Substitutions in an antibody Fv against a bacterial nuclear transport factor 2 family protein

The binder covers a surface of strands, adjoining helices and short loops on a bacterial nuclear transport factor 2 family protein. Aromatic and aliphatic side chains mix there with charged and polar ones.

Target sequence: MSEAIVQKQVEAYNSRDVNQFLSYYSQTITIYQHPDELLVSGLAQMKQRYGRFFEQNPELHCEIVNRIVFGPYVIDFEKVTGTTEKCVLEAVAIYRVEAGLIQQVYFL

Starting Fv: VH: QVQLVQSGAEVKKPGSSVKVSCKASGYTFGVAFDHWVRQAPGQGLEWIGVINEDLDEPAYNQKFKGRATITADKSTSTAYMELSSLRSEDTAVYYCARTDFFLRFTSKQKFVWGQGTLVTVSS VL: QIQLTQSPSSLSASVGDRVTITCSASSSIWTLYWYQQKPGKAPKAWIYKTTNLESGVPSRFSGSGSGTDYTLTISSLQPEDFATYYCQQHSRNSRTFGGGTKVEIK

Predicted structure:
């Protein structure tokens, strides 16, 4: 279901396995900065961005602090550590899952 | 931290074109949005357009559509703005301004500004 | 495209005064940004997403608003606050600046 797919991509993120991470996303994935700023369109762009990021941050870790599940939607409050920033970074992500794949992400 | 350095001042004749460059330095792996803004002497800020470097998708203020061309070269970390068919009212300081969005933790969306490039259009 | 109207276009005030600058949008927007510019310098990011102060911005500054009406307030004006302030909105479909508000010494 929607939660299981989103959880698996978090686990792949935490292992920095870019191919496994991308396998949970649709070929037509779109990622926005809320409300309407398109950041990413398609898996090729995602692979470029996340591949470089995983390579440069070998201690990367995303902790899910809170999760809301509602139909095809999963909303995660995340804390990210292990980047070159040396501080805890926070994010809220909204995932829409359809046909067993993440179709859209909005970062607040 | 990203820093932006723009090309030097230019003096142009009416009817010609100018191409201003903006080189980014410092570490970044976010999605970059390169904006161009101008300010005529004694006037306010006027947005020209933007490019999403990853998608290579420029968008323009309607006022400049057809005259402005915004591009980016990711291999050199340099954005460009070209303005054609120059007129005296195009005399202004041209700024680049950059927003980086890094996926999963980019709640801030501030501009980092270049130093500005004076373009003078006179006959 | 969305028009931003700043008011007033200029004001004169004394050190210690409370200053309020307004920015009105021609149609509803999600959020607003503020920039400070001093003569001969590039603008500096000042307030992002309506209410959030940029790093290094003094707490005497605040931002508020929603929909079409937004404000920047300086609770107790200081000598270094004399500058021109611009509002700005951005979305995929429209990016505009207000005309600016020049804050001068009385």
């Amino acid at each position: 279901m929607s939660e299981a797919i989103v959880q698996k991509q978090v686990e792949a993120y935490n292992s920095r396995d870019v191919n496994q991470f991308l396998s949970y996303y649709s070929q037509t994935i779109t990622i926005y900065q809320h409300p309407d700023e398109l950041l990413v369109s398609g898996l090729a762009q995602m692979k470029q961005r996340y591949g470089r990021f995983f390579e440069q941050n070998p201690e990367l870790h995303c902790e899910i602090v809170n999760r809301i599940v509602f139909g095809p939607y999963v909303i995660d409050f995340e804390k990210v550590t292990g980047t070159t920033e040396k501080c805890v970074l926070e994010a809220v992500a909204i995932y829409r899952v359809e046909a067993g794949l993440i179709q859209q992400v909005y970062f607040l | 931290q990203v820093q932006l350095v723009q090309s030097g001042a230019e003096v142009k004749k009416p009817g010609s074109s100018v191409k201003v460059s903006c080189k980014a330095s410092g570490y970044t792996f976010g999605v970059a949005f390169d904006h161009w803004v101008r300010q005529a002497p004694g006037q306010g800020l006027e947005w020209i357009g933007v490019i999403n470097e990853d998608l290579d998708e420029p968008a323009y203020n309607q006022k400049f559509k057809g005259r402005a061309t915004i591009t980016a070269d990711k291999s050199t970390s340099t954005a460009y703005m070209e303005l054609s068919s120059l007129r005296s009212e195009d005399t202004a300081v041209y700024y680049c301004a950059r927003t980086d969005f890094f996926l999963r933790f980019t709640s801030k969306q501030k501009f980092v500004w270049g130093q500005g490039t004076l373009v003078t259009v006179s006959s | 495209q969305i028009q931003l109207t700043q008011s007033p276009s200029s004001l004169s005030a004394s050190v210690g005064d409370r200053v309020t600058i307004t920015c009105s949008a021609s149609s509803s927007i999600w959020t607003l940004y503020w920039y400070q510019q001093k003569p001969g310098k590039a603008p500096k990011a000042w307030i992002y997403k309506t209410t959030n102060l940029e790093s290094g911005v003094p707490s005497r500054f605040s931002g508020s608003g929603s929909g079409t009406d937004y404000t920047l307030t300086i609770s107790s004006l200081q000598p270094e606050d004399f500058a021109t302030y611009y509002c700005q909105q951005h979305s995929r479909n429209s990016r505009t600046f207000g005309g600016g508000t020049k804050v001068e010494i009385k």

Every structure and binding outcome here is a prediction, with no measurement behind it. Numbering is sequential along each chain rather than by an antibody scheme. Binder residues are labelled heavy-chain or light-chain, and all others belong to the target. Each variant is built on the best design so far, the incumbent.

Variant 1 has tyrosine in place of heavy-chain Phe33 and leucine in place of heavy-chain Phe105. Compared with the starting design, it shows a loss of predicted affinity and is set aside. The CDR-H1 tyrosine still lies against Glu37 and Leu39 and adds a hydrogen bond to the Leu38 backbone. The CDR-H3 leucine keeps Leu89 but trades Phe53 for Val80. Either substitution could carry the cost.

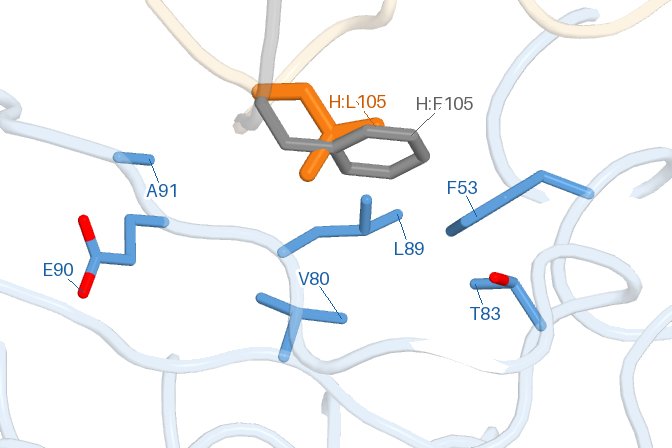
Leucine (orange) in place of heavy-chain Phe105 (gray), with target Phe53, Val80 and Leu89 in blue. Throughout, dashed lines are the polar contacts of just the one model drawn; a bond that most other predictions lack is treated as absent in the text.

Variant 2 puts histidine in place of heavy-chain Arg104 and asparagine in place of heavy-chain Ser107, both in CDR-H3. It is expected to grip more tightly and becomes the incumbent. Arginine reaches Gln9 and Tyr95 and pairs with the charge of Glu78. Histidine instead hydrogen-bonds to Tyr50 and Glu78 and nestles among Tyr13, Tyr50 and Phe107, an aromatic pocket that may suit a compact polar ring. Asparagine hydrogen-bonds to Gln33, whereas serine only grazes Leu108.

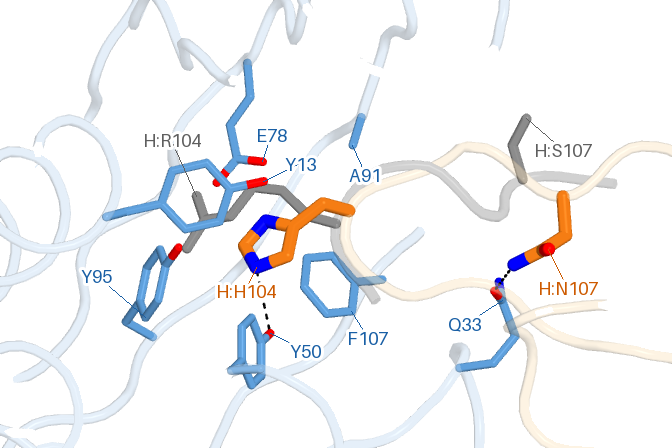
Histidine in place of heavy-chain Arg104 and asparagine in place of heavy-chain Ser107, with target Tyr13, Gln33, Tyr50 and Glu78.

Variant 3, leucine in place of heavy-chain Phe101 and threonine in place of heavy-chain His104: predicted binding is down, and the incumbent stays. Leucine only brushes Gln33 and Leu39, where the phenyl ring rests, and threonine finds no lasting partner. The binder shifts, and heavy-chain Leu103 leaves Leu39 and Val40. The smaller side chains probably leave CDR-H3 poorly seated.

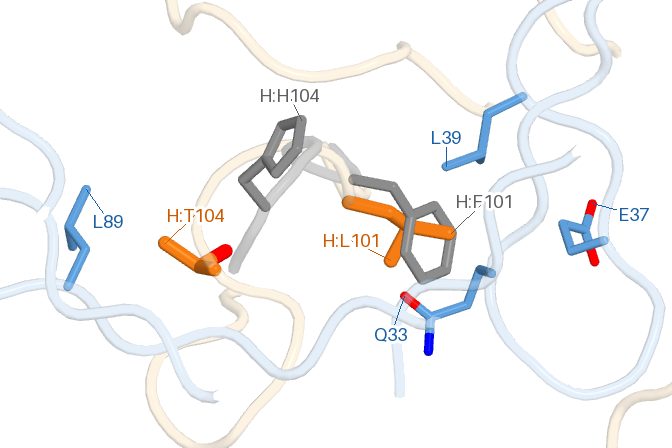
Leucine in place of heavy-chain Phe101 and threonine in place of heavy-chain His104, with the old binder overlaid on the new pose beside target Gln33, Glu37, Leu39 and Leu89.

Variant 4 carries tyrosine in place of heavy-chain Phe29 and aspartate in place of heavy-chain Val31. Against the incumbent it loses computed affinity and is dropped. Tyrosine turns to Glu85, giving up Phe53 and a backbone hydrogen bond to Arg49. Aspartate gains salt bridges to Arg49 and Arg52, but hydrogen bonds from heavy-chain Gly30, Asn52 and Thr106 disappear. The new charge pairs apparently do not repay the wider disruption.

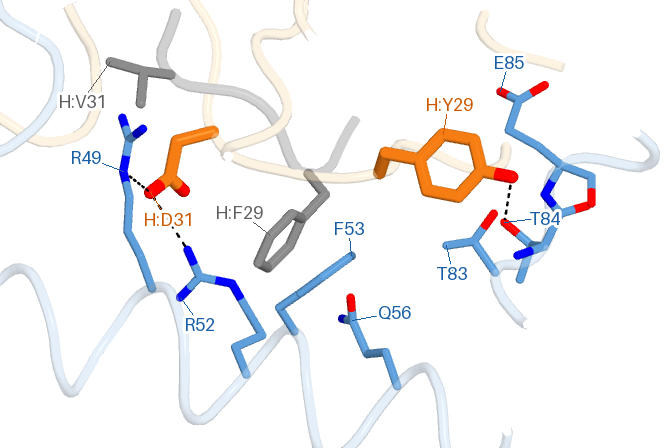
Tyrosine in place of heavy-chain Phe29 and aspartate in place of heavy-chain Val31, with target Arg49, Arg52, Phe53 and Glu85.

With isoleucine in place of heavy-chain His104 and serine in place of light-chain Trp30, variant 5 is expected to hold far more loosely than the incumbent, which stands. Isoleucine cannot make histidine's side-chain hydrogen bonds, and serine lacks the ring that covers His34 and Pro35. The modelled complex is too uncertain to show what either new residue touches.

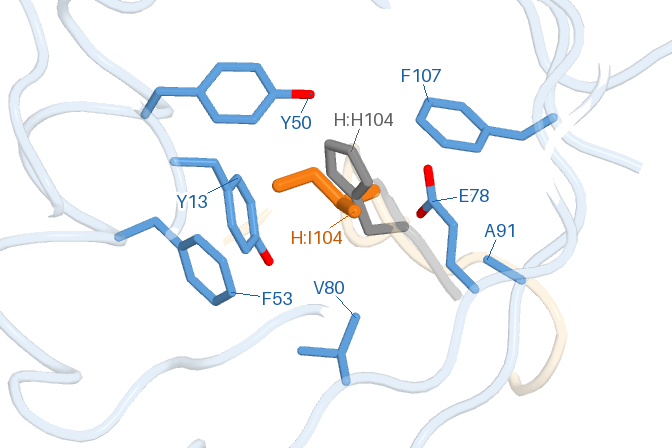
Isoleucine in place of heavy-chain His104, with target Tyr13, Tyr50, Glu78 and Phe107.

Variant 6, arginine in place of heavy-chain Gly30 and phenylalanine in place of heavy-chain Val31: modelled binding falls, and neither is kept. Arginine forms a salt bridge with Glu85, and phenylalanine reaches Val40 as well as Arg49. However, the CDR-H1 backbone loses its hydrogen bonds to Arg49, and heavy-chain Leu103 again leaves Leu39 and Val40. The added bulk may displace its neighbours.

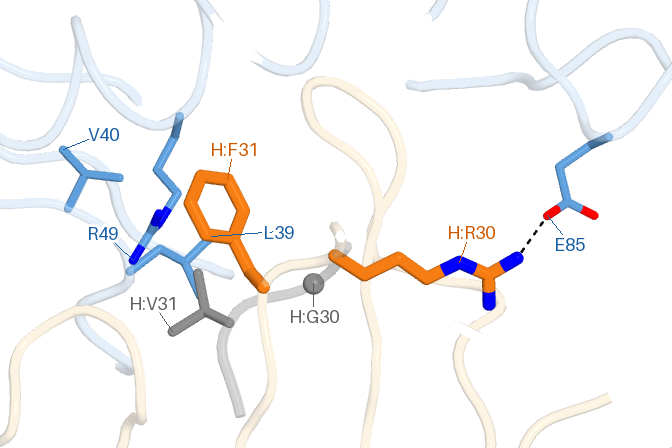
Arginine in place of heavy-chain Gly30 and phenylalanine in place of heavy-chain Val31, with target Val40, Arg49 and Glu85.

Variant 7 has tyrosine in place of light-chain Trp30 and lysine in place of light-chain Ser91. It gains predicted affinity over the incumbent and replaces it. The CDR-L1 tyrosine covers His34 and Pro35 as tryptophan does, and the CDR-L3 lysine, like serine, hardly meets Asp36. Elsewhere, heavy-chain Phe29 loses Phe53 and heavy-chain Lys74 nears the similarly charged Arg49. These contacts do not explain the gain.

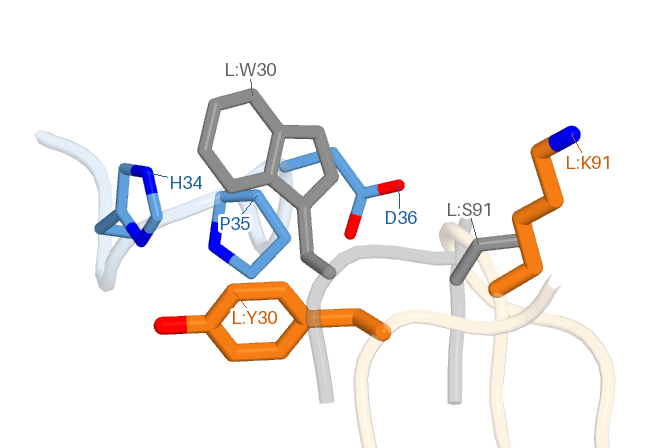
Tyrosine in place of light-chain Trp30 and lysine in place of light-chain Ser91, with target His34, Pro35 and Asp36.

With glutamine in place of heavy-chain Thr28 and histidine in place of heavy-chain Leu55, variant 8 is predicted to grip much more loosely than the incumbent and is discarded. Neither threonine nor glutamine engages the target steadily. In CDR-H2, histidine hydrogen-bonds to Gln45 but gives up leucine's nonpolar contact with Leu38. That may matter, as may the lost bond from the heavy-chain Phe29 backbone to Arg49.

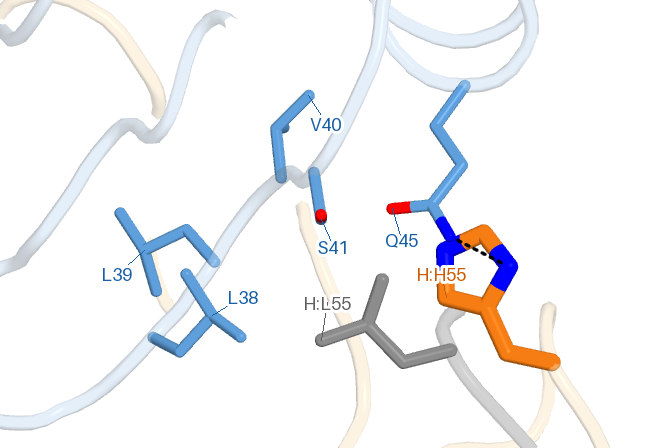
Histidine in place of heavy-chain Leu55, with target Leu38 and Gln45.

Variant 9, methionine in place of heavy-chain Leu103 and histidine in place of light-chain Arg95: computed binding drops, and the incumbent remains. Methionine keeps Val40, Tyr50 and Phe107 and exchanges Leu39 for Ile31 and Arg49. Histidine, shorter and mostly neutral, loses the CDR-L3 salt bridge to Glu37, a plausible but unisolated cause.

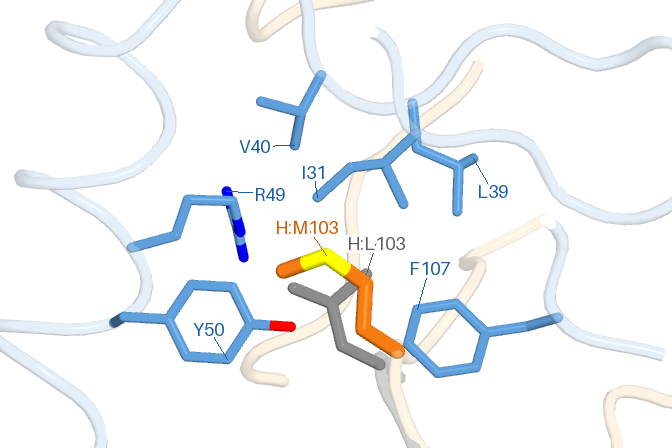
Methionine in place of heavy-chain Leu103, with target Ile31, Leu39, Val40 and Tyr50.

Variant 10 puts arginine in place of heavy-chain His104 and serine in place of heavy-chain Gln109. It shows lower predicted affinity than the incumbent and is not kept. Arginine recovers Gln9, Tyr95 and the Glu78 salt bridge but loses Tyr50, while serine scarcely reaches Gln33, which glutamine lies against. This fits a pocket that prefers histidine, though serine may share the cost.

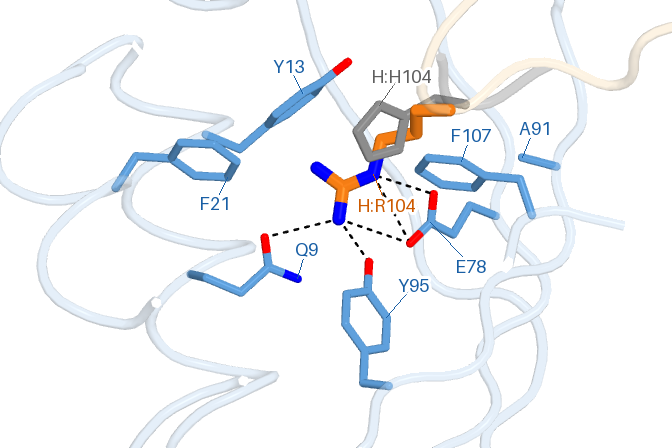
Arginine in place of heavy-chain His104, with target Gln9, Tyr13, Glu78 and Tyr95.

With tyrosine in place of heavy-chain Phe33 and valine in place of heavy-chain Phe105, variant 11 is expected to hold far less tightly, so the incumbent stays. Valine retains Leu89. Tyrosine again bonds to the Leu38 backbone, but now comes away from Glu37 and Leu39 as the binder shifts. Variant 1 shares this tyrosine, which suggests that its hydroxyl is hard to accommodate.

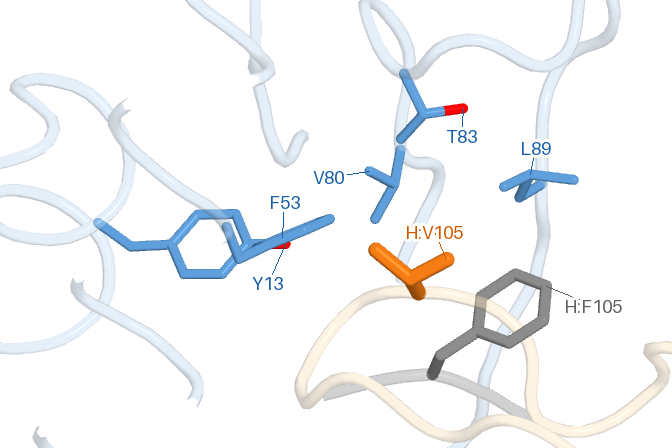
Valine in place of heavy-chain Phe105, with the old binder overlaid on the new pose beside target Phe53, Val80 and Leu89.

Variant 12, valine in place of heavy-chain Asp54 and glycine in place of light-chain Arg92: predicted binding is sharply down, and both are dropped. Valine touches Gln45 but cannot replace the salt bridge to Arg49. Glycine keeps the backbone hydrogen bond to Asp36 but has no side chain to lay against it. Heavy-chain Gly30 also releases Arg49, so poorer support for that charge probably contributes.

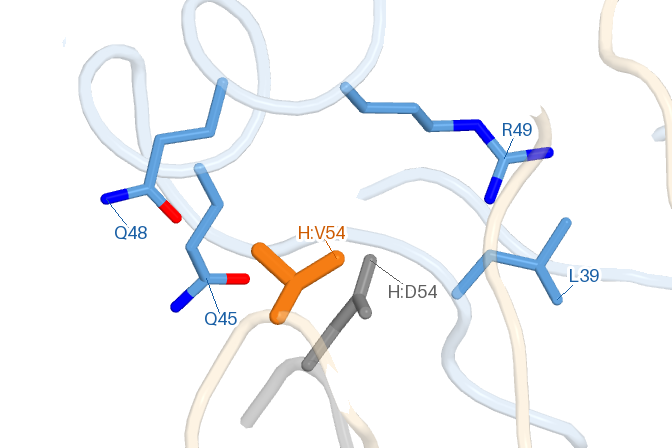
Valine in place of heavy-chain Asp54, with target Gln45 and Arg49.

Variant 13 carries threonine in place of heavy-chain Gly30 and alanine in place of heavy-chain Phe105. It shows a gain in modelled affinity and becomes the incumbent. Threonine preserves the backbone hydrogen bond to Arg49. Alanine only skims Leu89, where phenylalanine rests, while heavy-chain Phe29 regains Phe53. The CDR-H3 ring appears dispensable, which casts further suspicion on the tyrosine in variants 1 and 11.

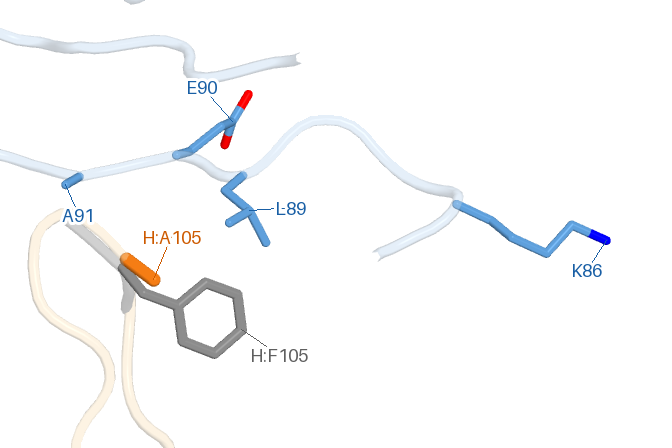
Alanine in place of heavy-chain Phe105, with target Leu89, Glu90 and Ala91.

With isoleucine in place of heavy-chain Leu103 and valine in place of heavy-chain His104, variant 14 is predicted to grip far more loosely than the incumbent and is set aside. Isoleucine keeps Tyr50 and meets Arg49 but loses Leu39, Val40 and Phe107. Valine touches Tyr13, Tyr50 and Phe53 without histidine's bonds to Tyr50 and Glu78. Nonpolar character alone seems insufficient in this pocket.

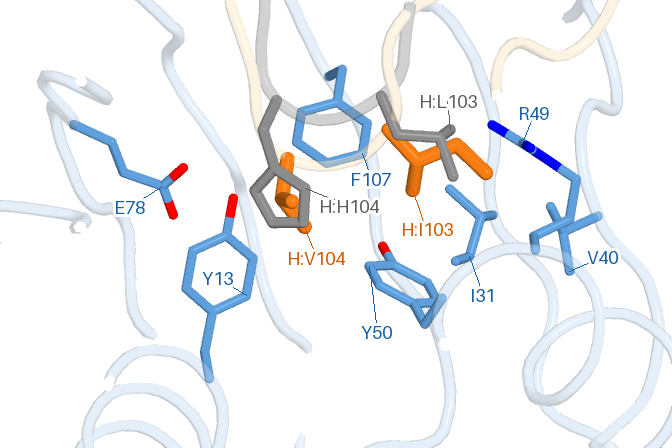
Isoleucine in place of heavy-chain Leu103 and valine in place of heavy-chain His104, with target Tyr13, Val40, Tyr50, Glu78 and Phe107.

Variant 15, tyrosine in place of heavy-chain Gln109 and phenylalanine in place of light-chain Asn93: computed binding falls steeply, and the incumbent stands. Tyrosine stays against Gln33, adds a hydrogen bond to it and reaches Glu37. Phenylalanine also presses on Glu37, which asparagine only grazes. Heavy-chain Phe101 loses Glu37 and heavy-chain Val31 loses Arg49. The new rings may crowd the glutamate and shield its charge from water.

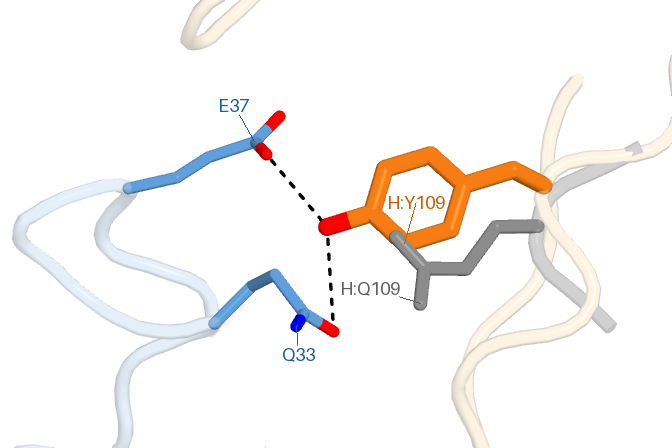
Tyrosine in place of heavy-chain Gln109, with the old binder overlaid on the new pose beside target Gln33 and Glu37.

The best design overall is variant 13, predicted to bind far better than the start, with a confidently modelled interface. It carries heavy-chain Thr30, His104, Ala105 and Asn107, and light-chain Tyr30 and Lys91. These arrive in pairs, so none earns individual credit.

Final Fv: VH: QVQLVQSGAEVKKPGSSVKVSCKASGYTFTVAFDHWVRQAPGQGLEWIGVINEDLDEPAYNQKFKGRATITADKSTSTAYMELSSLRSEDTAVYYCARTDFFLHATNKQKFVWGQGTLVTVSS VL: QIQLTQSPSSLSASVGDRVTITCSASSSIYTLYWYQQKPGKAPKAWIYKTTNLESGVPSRFSGSGSGTDYTLTISSLQPEDFATYYCQQHKRNSRTFGGGTKVEIK

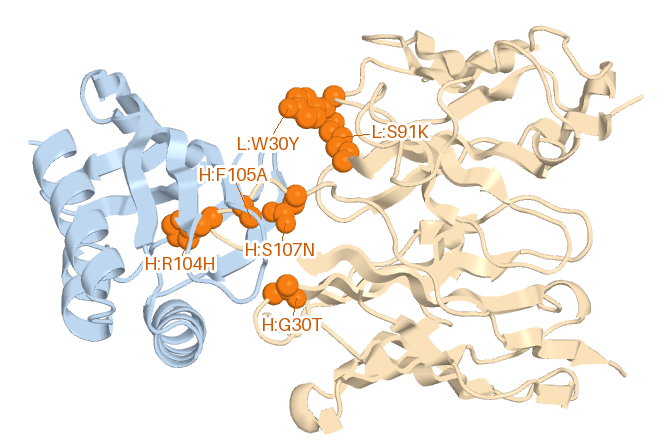
The whole final complex, with the target pale blue, the binder pale orange and side chains that differ from the start as orange spheres.

Against this target, the predictions favor a CDR-H3 with an aromatic ring at heavy-chain 101 over Gln33, Glu37 and Leu39, leucine at heavy-chain 103 against Leu39, Val40, Tyr50 and Phe107, and histidine at heavy-chain 104 bonding to Tyr50 and Glu78. Heavy-chain 105 can be small, and amides at heavy-chain 107 and 109 suit Gln33. Around this core, they favor holding Arg49 with heavy-chain Asp54 and the CDR-H1 backbone, and covering the strand from Glu37 to Leu39 with nonpolar heavy-chain Phe33 and Leu55. A ring at light-chain 30 covers His34 and Pro35, while light-chain Arg92 and Arg95 meet Asp36 and Glu37. The predictions argue against aliphatic residues at heavy-chain 104, tyrosine at heavy-chain 33, bulky residues at both heavy-chain 30 and 31, extra rings around Glu37, and new salt bridges gained at the expense of the backbone bonds to Arg49.